# A nanobody against a helical surface of a DUF2513 protein

The surface this nanobody covers is mostly helical and belongs to a DUF2513 domain-containing protein from Enterobacteriaceae. One stretch presents serine, histidine and aspartate side chains. Another, near the C-terminus, mixes alanine, phenylalanine and leucines with lysines and a histidine, and ends in a glutamate.

Target sequence: MKIDYDYLKEVLSTFLTSDKPYITIRDLGFYEKNQEDLSKLIFHLTLLVDQGIIRDRELKYSSFEDITGIYFSGDGILHGGECDIVLTSEGHDFAMALSQNPILERIKKDFSEAPMAAAKQIATKLFAKILHDKLGLE

Starting nanobody: EVQLVESGGGLVQAGGSLRLSCAASGFTLSYYPMGWYRQAPGKQRVVVASITSGGIPMYPDSVKGRFTISRDNAKNTVYLQMNSLKPEDTAVYYCAKADSYDSDSFHWGQGTQVTVSS

Folding the sequences together gives this model.
């Protein structure tokens, strides 16, 4: 499955628009998705965990299952418990970067075949520059 | 309530160094970009350093290589290390929290005076 940066922007926007410093898989619609949509969600959440963009609220765990509450039983049955999921500081940078249409379009055009780590680095550097320039304009 | 309290200003000779601190309260520092600004008498307030939530710093050319912004999220504090100070650096220095990317609103500290004598 290829990385869908429009989808990542949507997932990350759920964190940015939350009234709380955390979300759960319920906020991502986990319990209401069909099997195909769940596979897409799990793929992208796996990438977010792998890249250190999301973590558990207490910063205790590094596994996908412990951070998200999503796991497979031995029979391949998918289960989901509601764990408190947060953006990391680096995750906030990436979420803000993808919320900028010029950055998102640049990543989709020029970095669609790149490893996500490279796309993340470029997106966050572009965001840092845009932020600095906007702060200077007042 | 968001509060930003700057400290560490003072009088220093040209070529000297100062470290400014910005103690933040009322919000989780790690989720917000932060900036240092300065305002000389009769001048507009201008950015001299910014730092993203993830710790990526940016500087204008006028201070690049001399100033270093950093954050300590555990202490809820932002720092500005100022080296090789020049008389042109004389200003009131302000810490600022941006509420969003678009910078429509800021929370400002009260400022700390830095005076660089020749």
């Amino acid at each position: 499955m290829k990385i869908d940066y429009d989808y990542l922007k949507e997932v990350l926007s759920t964190f940015l628009t939350s009234d709380k410093p955390y979300i759960t898989i319920r906020d991502l619609g986990f319990y209401e998705k069909n099997q195909e949509d769940l596979s897409k969600l799990i793929f992208h959440l796996t990438l977010l965990v792998d890249q250190g963009i999301i973590r558990d609220r207490e910063l205790k765990y590094s596994s996908f299952e412990d951070i998200t509450g999503i796991y497979f039983s031995g029979d391949g049955i998918l289960h989901g418990g509601e764990c408190d999921i947060v953006l990391t500081s680096e995750g906030h940078d990436f979420a803000m970067a993808l919320s900028q249409n010029p950055i998102l379009e640049r990543i989709k055009k020029d970095f669609s075949e790149a490893p996500m780590a490279a796309a993340k680095q470029i997106a966050t550097k572009l965001f840092a520059k845009i932020l600095h320039d906007k702060l200077g304009l007042e | 309530e968001v509060q930003l309290v700057e400290s560490g200003g003072g009088l220093v000779q040209a070529g000297g160094s100062l470290r400014l601190s910005c103690a933040a309260s009322g919000f989780t520092l790690s989720y917000y970009p932060m900036g240092w600004y300065r305002q000389a008498p009769g001048k507009q307030r201008v950015v001299v350093a910014s730092i993203t939530s993830g710790g990526i710093p940016m500087y204008p050319d006028s201070v690049k290589g001399r100033f270093t912004i950093s954050r300590d999220n555990a202490k809820n504090t932002v720092y500005l290390q100022m080296n090789s100070l020049k008389p042109e650096d004389t200003a009131v220095y302000y810490c600022a929290k941006a509420d969003s990317y678009d910078s429509d609103s800021f929370h400002w500290g009260q400022g700390t005076q830095v005076t660089v004598s020749s």

Numbering runs sequentially along each chain, without an antibody scheme. All structures and changes in binding described here are computed predictions, with no laboratory measurement behind them.

At the start, the binder's CDR1 meets target S89, H92 and L131, CDR2 spans target D93 and the helix from T124 to H132, and CDR3 reaches target M96, F127, L135 and their neighbours. Each mutant is built on and compared with the incumbent, the best design so far. Substituted residues always belong to the binder, and the residues they touch belong to the target.

## Y31->G, T52->L and M58->Y

Y31 rests against H92, T52 hydrogen-bonds to D93 and touches A128, and M58 lies across A128, K129 and H132. With all three replaced, the modelled interaction gets far weaker. No reliable bound arrangement emerges, and the loss cannot be assigned to any one substitution.

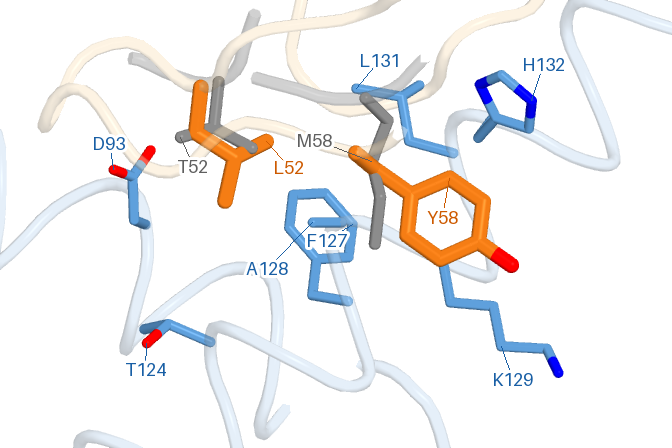
T52->L and M58->Y near target D93, A128, K129 and H132, with old side chains gray, new ones orange and target residues blue. Only one of the repeated predictions is pictured each time, with dashes for its possible hydrogen bonds; only those that persist from model to model count as bonds in the text.

## T52->H

Here T52 alone changes, exchanging the side chain that meets D93 and A128 for an imidazole. The mutant underperforms badly in silico and cannot be placed with confidence. Histidine can form hydrogen bonds, but its ring probably cannot reproduce the short reach of the threonine hydroxyl.

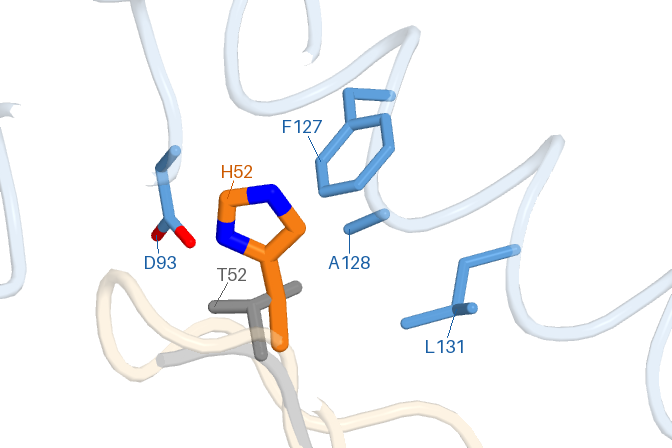
T52->H laid onto the earlier design's pose, beside target D93, F127, A128 and L131.

## I56->Q

Glutamine replaces an isoleucine that sits against T124 and A128. The result is a much weaker modelled interaction. Its geometry is uncertain, but a polar amide plausibly makes a poor cover for the methyl groups on this part of the helix.

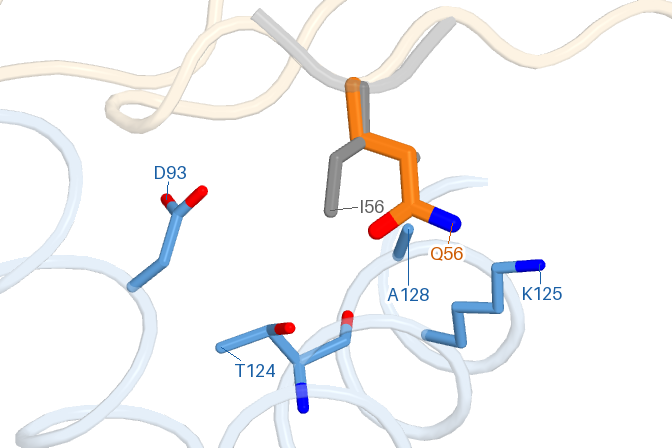
I56->Q overlaid on the earlier design's pose, near target T124, K125 and A128.

## Y31->I

The CDR1 tyrosine that leans on H92 becomes a smaller, branched aliphatic residue. This mutant outperforms the start in silico and becomes the incumbent. I31 still touches H92, while binder Y101 loses contact with target K134. An aromatic ring appears unnecessary at position 31, though the contacts do not explain the gain.

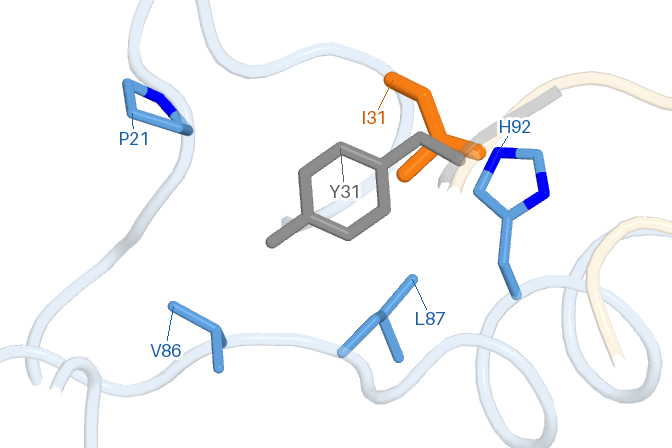
Y31->I with target P21, V86, L87 and H92.

## Y101->A

In the incumbent, Y101 of CDR3 lies against M96, F127 and L131. Trimming it to alanine leaves the modelled interaction about the same, and the tyrosine stays. A101 makes a backbone hydrogen bond to K134, while binder D102 loses its salt bridge to that lysine. Either these changes offset one another, or the ring contributes less than its broad footprint suggests.

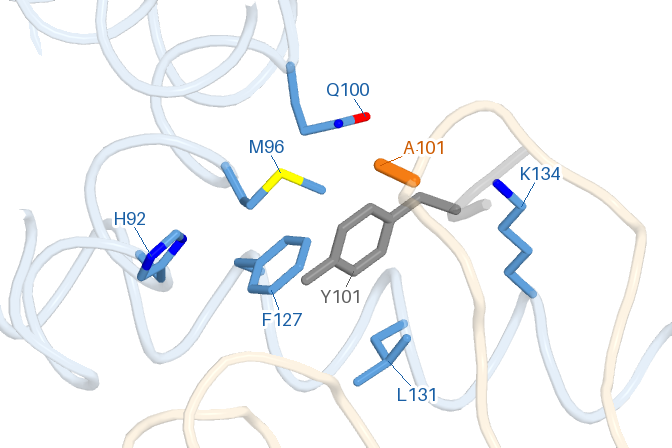
Y101->A among target M96, Q100, F127, L131 and K134.

## G54->N

G54 in CDR2, which hydrogen-bonds to D93 through its backbone, acquires an asparagine side chain. The modelled interaction weakens sharply, leaving no dependable picture of the complex. Glycine's small size and conformational freedom may be what lets the loop turn closely around the aspartate.

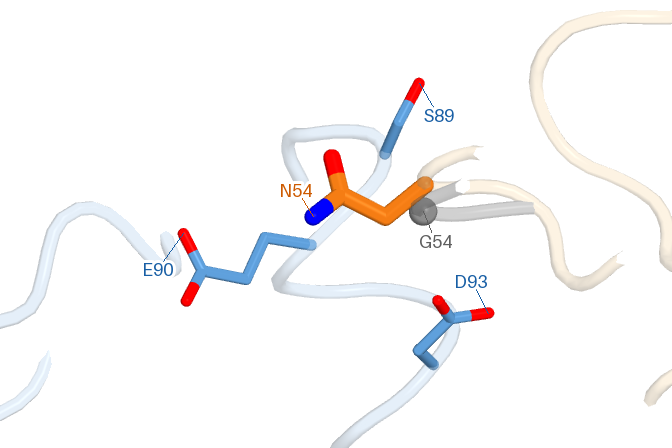
G54->N beside target S89, E90 and D93.

## T52->L

Leucine, this time alone, replaces the threonine that bonds to D93 and now touches both F127 and A128. The mutant underperforms the incumbent in silico. L52 contacts D93, T124, F127 and A128 but has no hydrogen bond to offer. Nearby, binder S53 gains contact with target S89, and binder I56 loses target A128. The added nonpolar contact apparently fails to repay the missing hydroxyl.

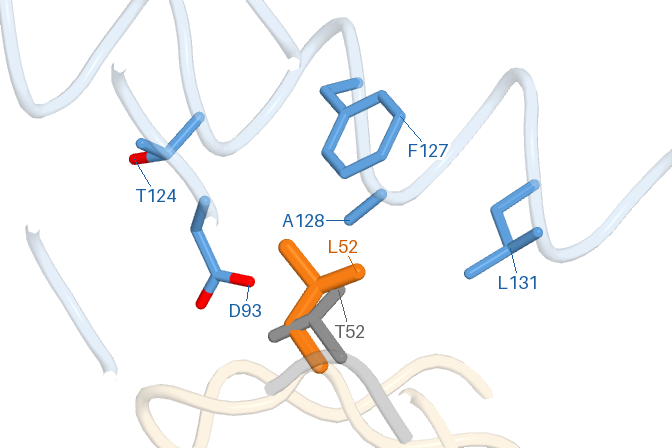
T52->L among target D93, T124, F127, A128 and L131.

## A98->V

A98 in CDR3 has no consistent contact with the target, and valine extends it by two methyl groups. The modelled interaction gets far stronger, so V98 joins I31 in the incumbent. The valine reaches L135, probably filling a gap beside this hydrophobic side chain. Binder Y101 also regains target K134, while the salt bridge from binder D102 to that lysine disappears.

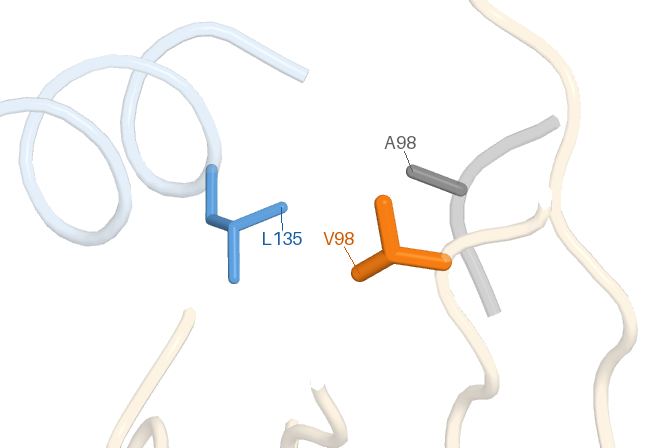
A98->V next to target L135.

## I56->F, Y59->T and F106->R

I56 covers T124 and A128, Y59 only grazes H132, and F106 in CDR3 touches L135 and E138. Together the substitutions strengthen the modelled interaction, and all three are carried forward. F56 adds K125 to the earlier contacts, T59 remains at the fringe of H132, and R106 trades the phenylalanine's contacts for a salt bridge to E138. Binder framework residue Y37 loses its hydrogen bond to the backbone of target L135. Wider helix coverage and charge pairing are both plausible contributors, but neither is tested separately.

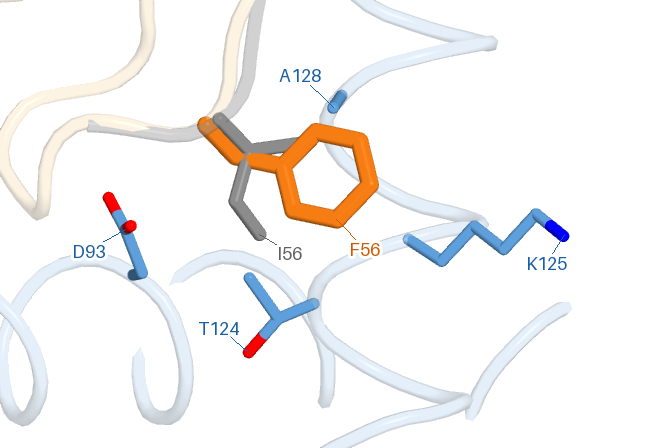
I56->F with target D93, T124, K125 and A128.

## I31->H, T52->H and G55->N

I31 touches H92, T52 bonds to D93 while nestling against F127 and A128, and G55 just brushes D93. In silico, the triple mutant underperforms by a wide margin. Its placement is unresolved. The earlier result for T52->H makes that substitution a likely cause, without clearing the other two.

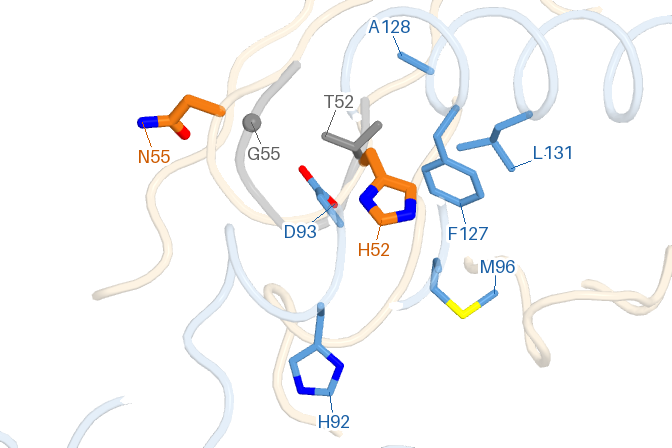
T52->H and G55->N superimposed on the earlier design's pose, near target H92, D93, F127 and A128.

## P33->L

Leucine takes the place of the CDR1 proline that abuts L131. The modelled interaction becomes much weaker, with no trustworthy set of new contacts. Since both residues are nonpolar, proline's compact shape or its restraint on the backbone probably matters here.

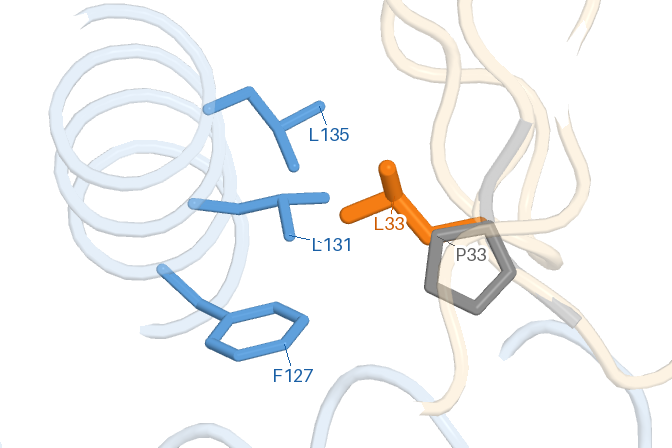
P33->L laid onto the earlier design's pose, facing target F127, L131 and L135.

## T52->V, F56->N and M58->I

These CDR2 positions all touch A128. T52 also meets D93 and F127, F56 meets T124 and K125, and M58 meets K129 and H132. Changing them together greatly weakens the modelled interaction, and no convincing complex is predicted. Removal of the hydroxyl, loss of the aromatic ring and branching at position 58 could each contribute.

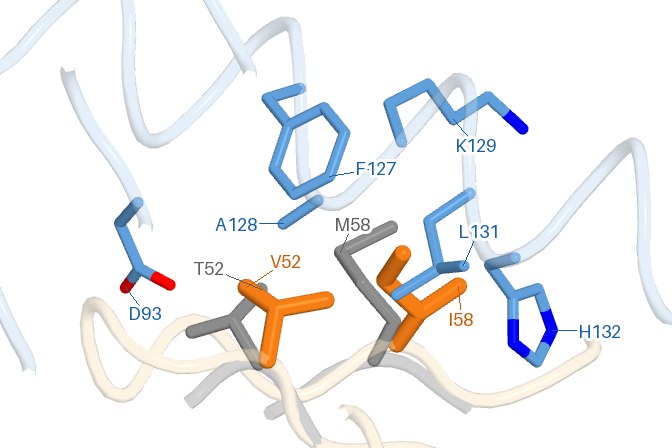
T52->V and M58->I overlaid on the earlier design's pose, with target D93, A128, K129 and H132.

## T52->V

Valine nearly matches the shape of T52 against F127 and A128, but puts a methyl where the hydroxyl bonds to D93. This mutant underperforms severely in silico. V52 touches the same three residues without the hydrogen bond, and binder F56 loses target T124. Because shape is preserved, the comparison points to the hydroxyl as the important feature. The contacts do not settle why valine costs more than leucine does in an earlier incumbent.

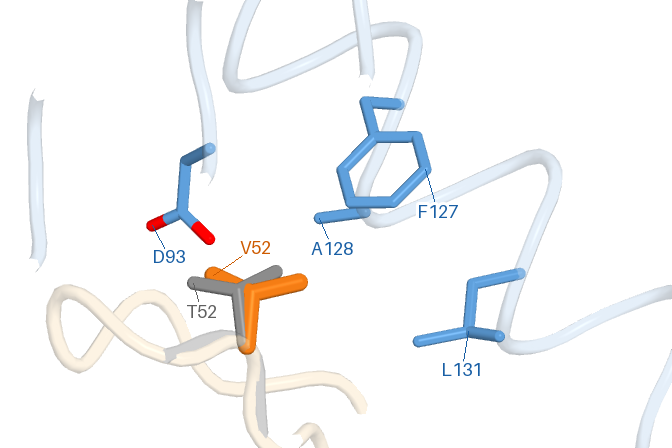
T52->V beside target D93, F127, A128 and L131.

## S30->Q, S50->I and M58->W

S30 makes a backbone hydrogen bond to S89, S50 hydrogen-bonds to H132, and M58 spans A128, K129 and H132. A far weaker modelled interaction follows when all three are enlarged. The binding geometry is unclear, but crowding around H132 and loss of its serine partner are reasonable suspects.

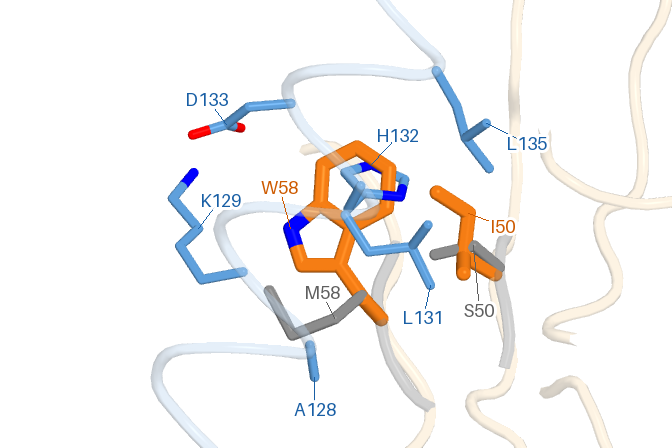
M58->W and S50->I superimposed on the earlier design's pose, near target A128, K129, H132 and L135.

## F56->R

The ring covering T124, K125 and A128 gives way to a positively charged side chain. The mutant heavily underperforms in silico and has no well-defined position on the target. Repulsion from target K125 or K129 may play a part, although the similar result with neutral glutamine suggests a broader need for nonpolar surface here.

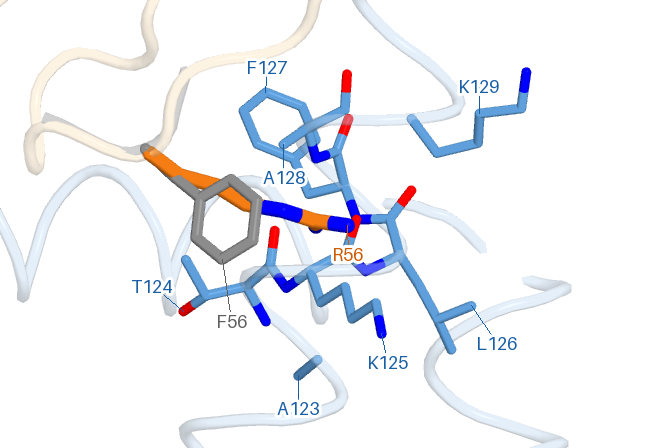
F56->R laid onto the earlier design's pose, along target residues A123 to K129.

## M58->H

Histidine replaces the flexible methionine stretched over A128, K129 and H132. The modelled interaction gets much weaker. H58 keeps K129 and H132 but misses A128, suggesting that a rigid, polar ring cannot follow the helix as methionine does. Binder D104 no longer sits close to the like charge of target E138, but any relief is evidently insufficient.

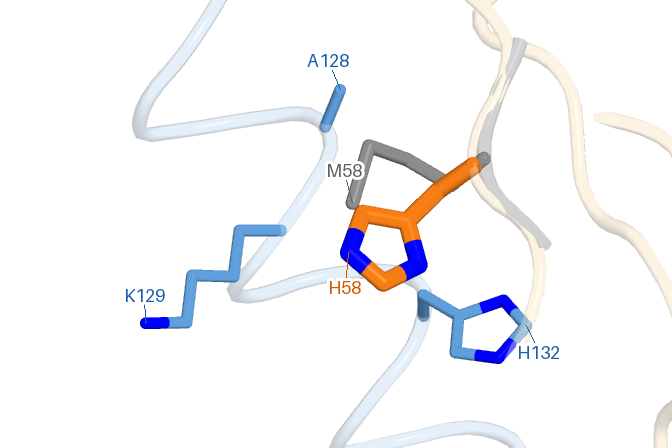
M58->H against target A128, K129 and H132.

## S53->L

S53, whose backbone hydrogen-bonds to D93, becomes leucine. Against the incumbent, this mutant underperforms greatly in silico. L53 touches H92 and loses the bond to D93, while binder I31 loses target H92 and binder S30 loses its bond to target S89. Binder Y37 regains its bond to target L135, and binder D104 parts from target E138, without rescuing the design. The leucine seems to compete with CDR1 for the same patch.

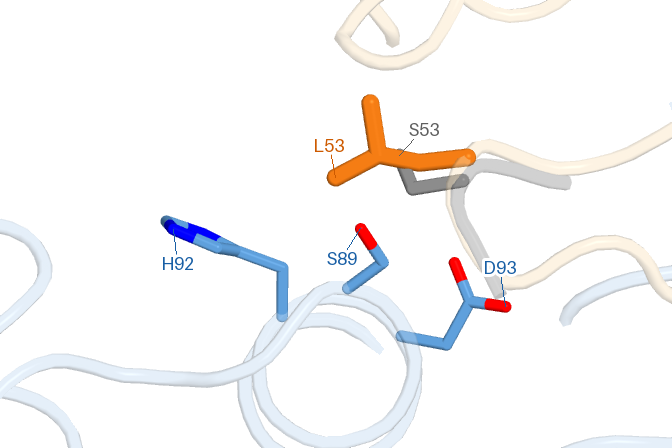
S53->L near target S89, H92 and D93.

## The best design and what the target asks for

The best design carries Y31->I, I56->F, Y59->T, A98->V and F106->R. It far outperforms the start in silico, and its interface is predicted with confidence.

Final nanobody: EVQLVESGGGLVQAGGSLRLSCAASGFTLSIYPMGWYRQAPGKQRVVVASITSGGFPMTPDSVKGRFTISRDNAKNTVYLQMNSLKPEDTAVYYCAKVDSYDSDSRHWGQGTQVTVSS

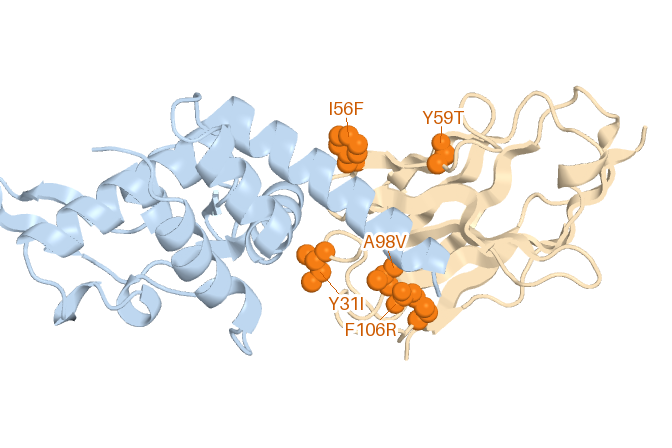
The whole final complex, with the target pale blue, the binder pale orange and side chains that differ from the start as orange spheres.

The predictions favor a compact, polar CDR2 turn around target D93: threonine at binder position 52 for its hydroxyl, followed by serine and glycine making backbone hydrogen bonds. The bonds from binder S30 to target S89 and from binder S50 to target H132 are retained, though neither is tested alone.

Around this centre they favor fitted nonpolar side chains on the binder: isoleucine at 31 against H92, proline at 33 against L131, phenylalanine or isoleucine at 56 over T124 and A128, methionine at 58 from A128 to H132, and valine at 98 against L135. Arginine at 106 pairs with target E138, although its individual value is unknown, and position 101 tolerates the loss of its ring.

The predictions disfavor removing the hydroxyl at binder position 52, adding bulk at 33, 53 or 54, and placing polar or charged groups at 56 or 58, where the binder covers target A128.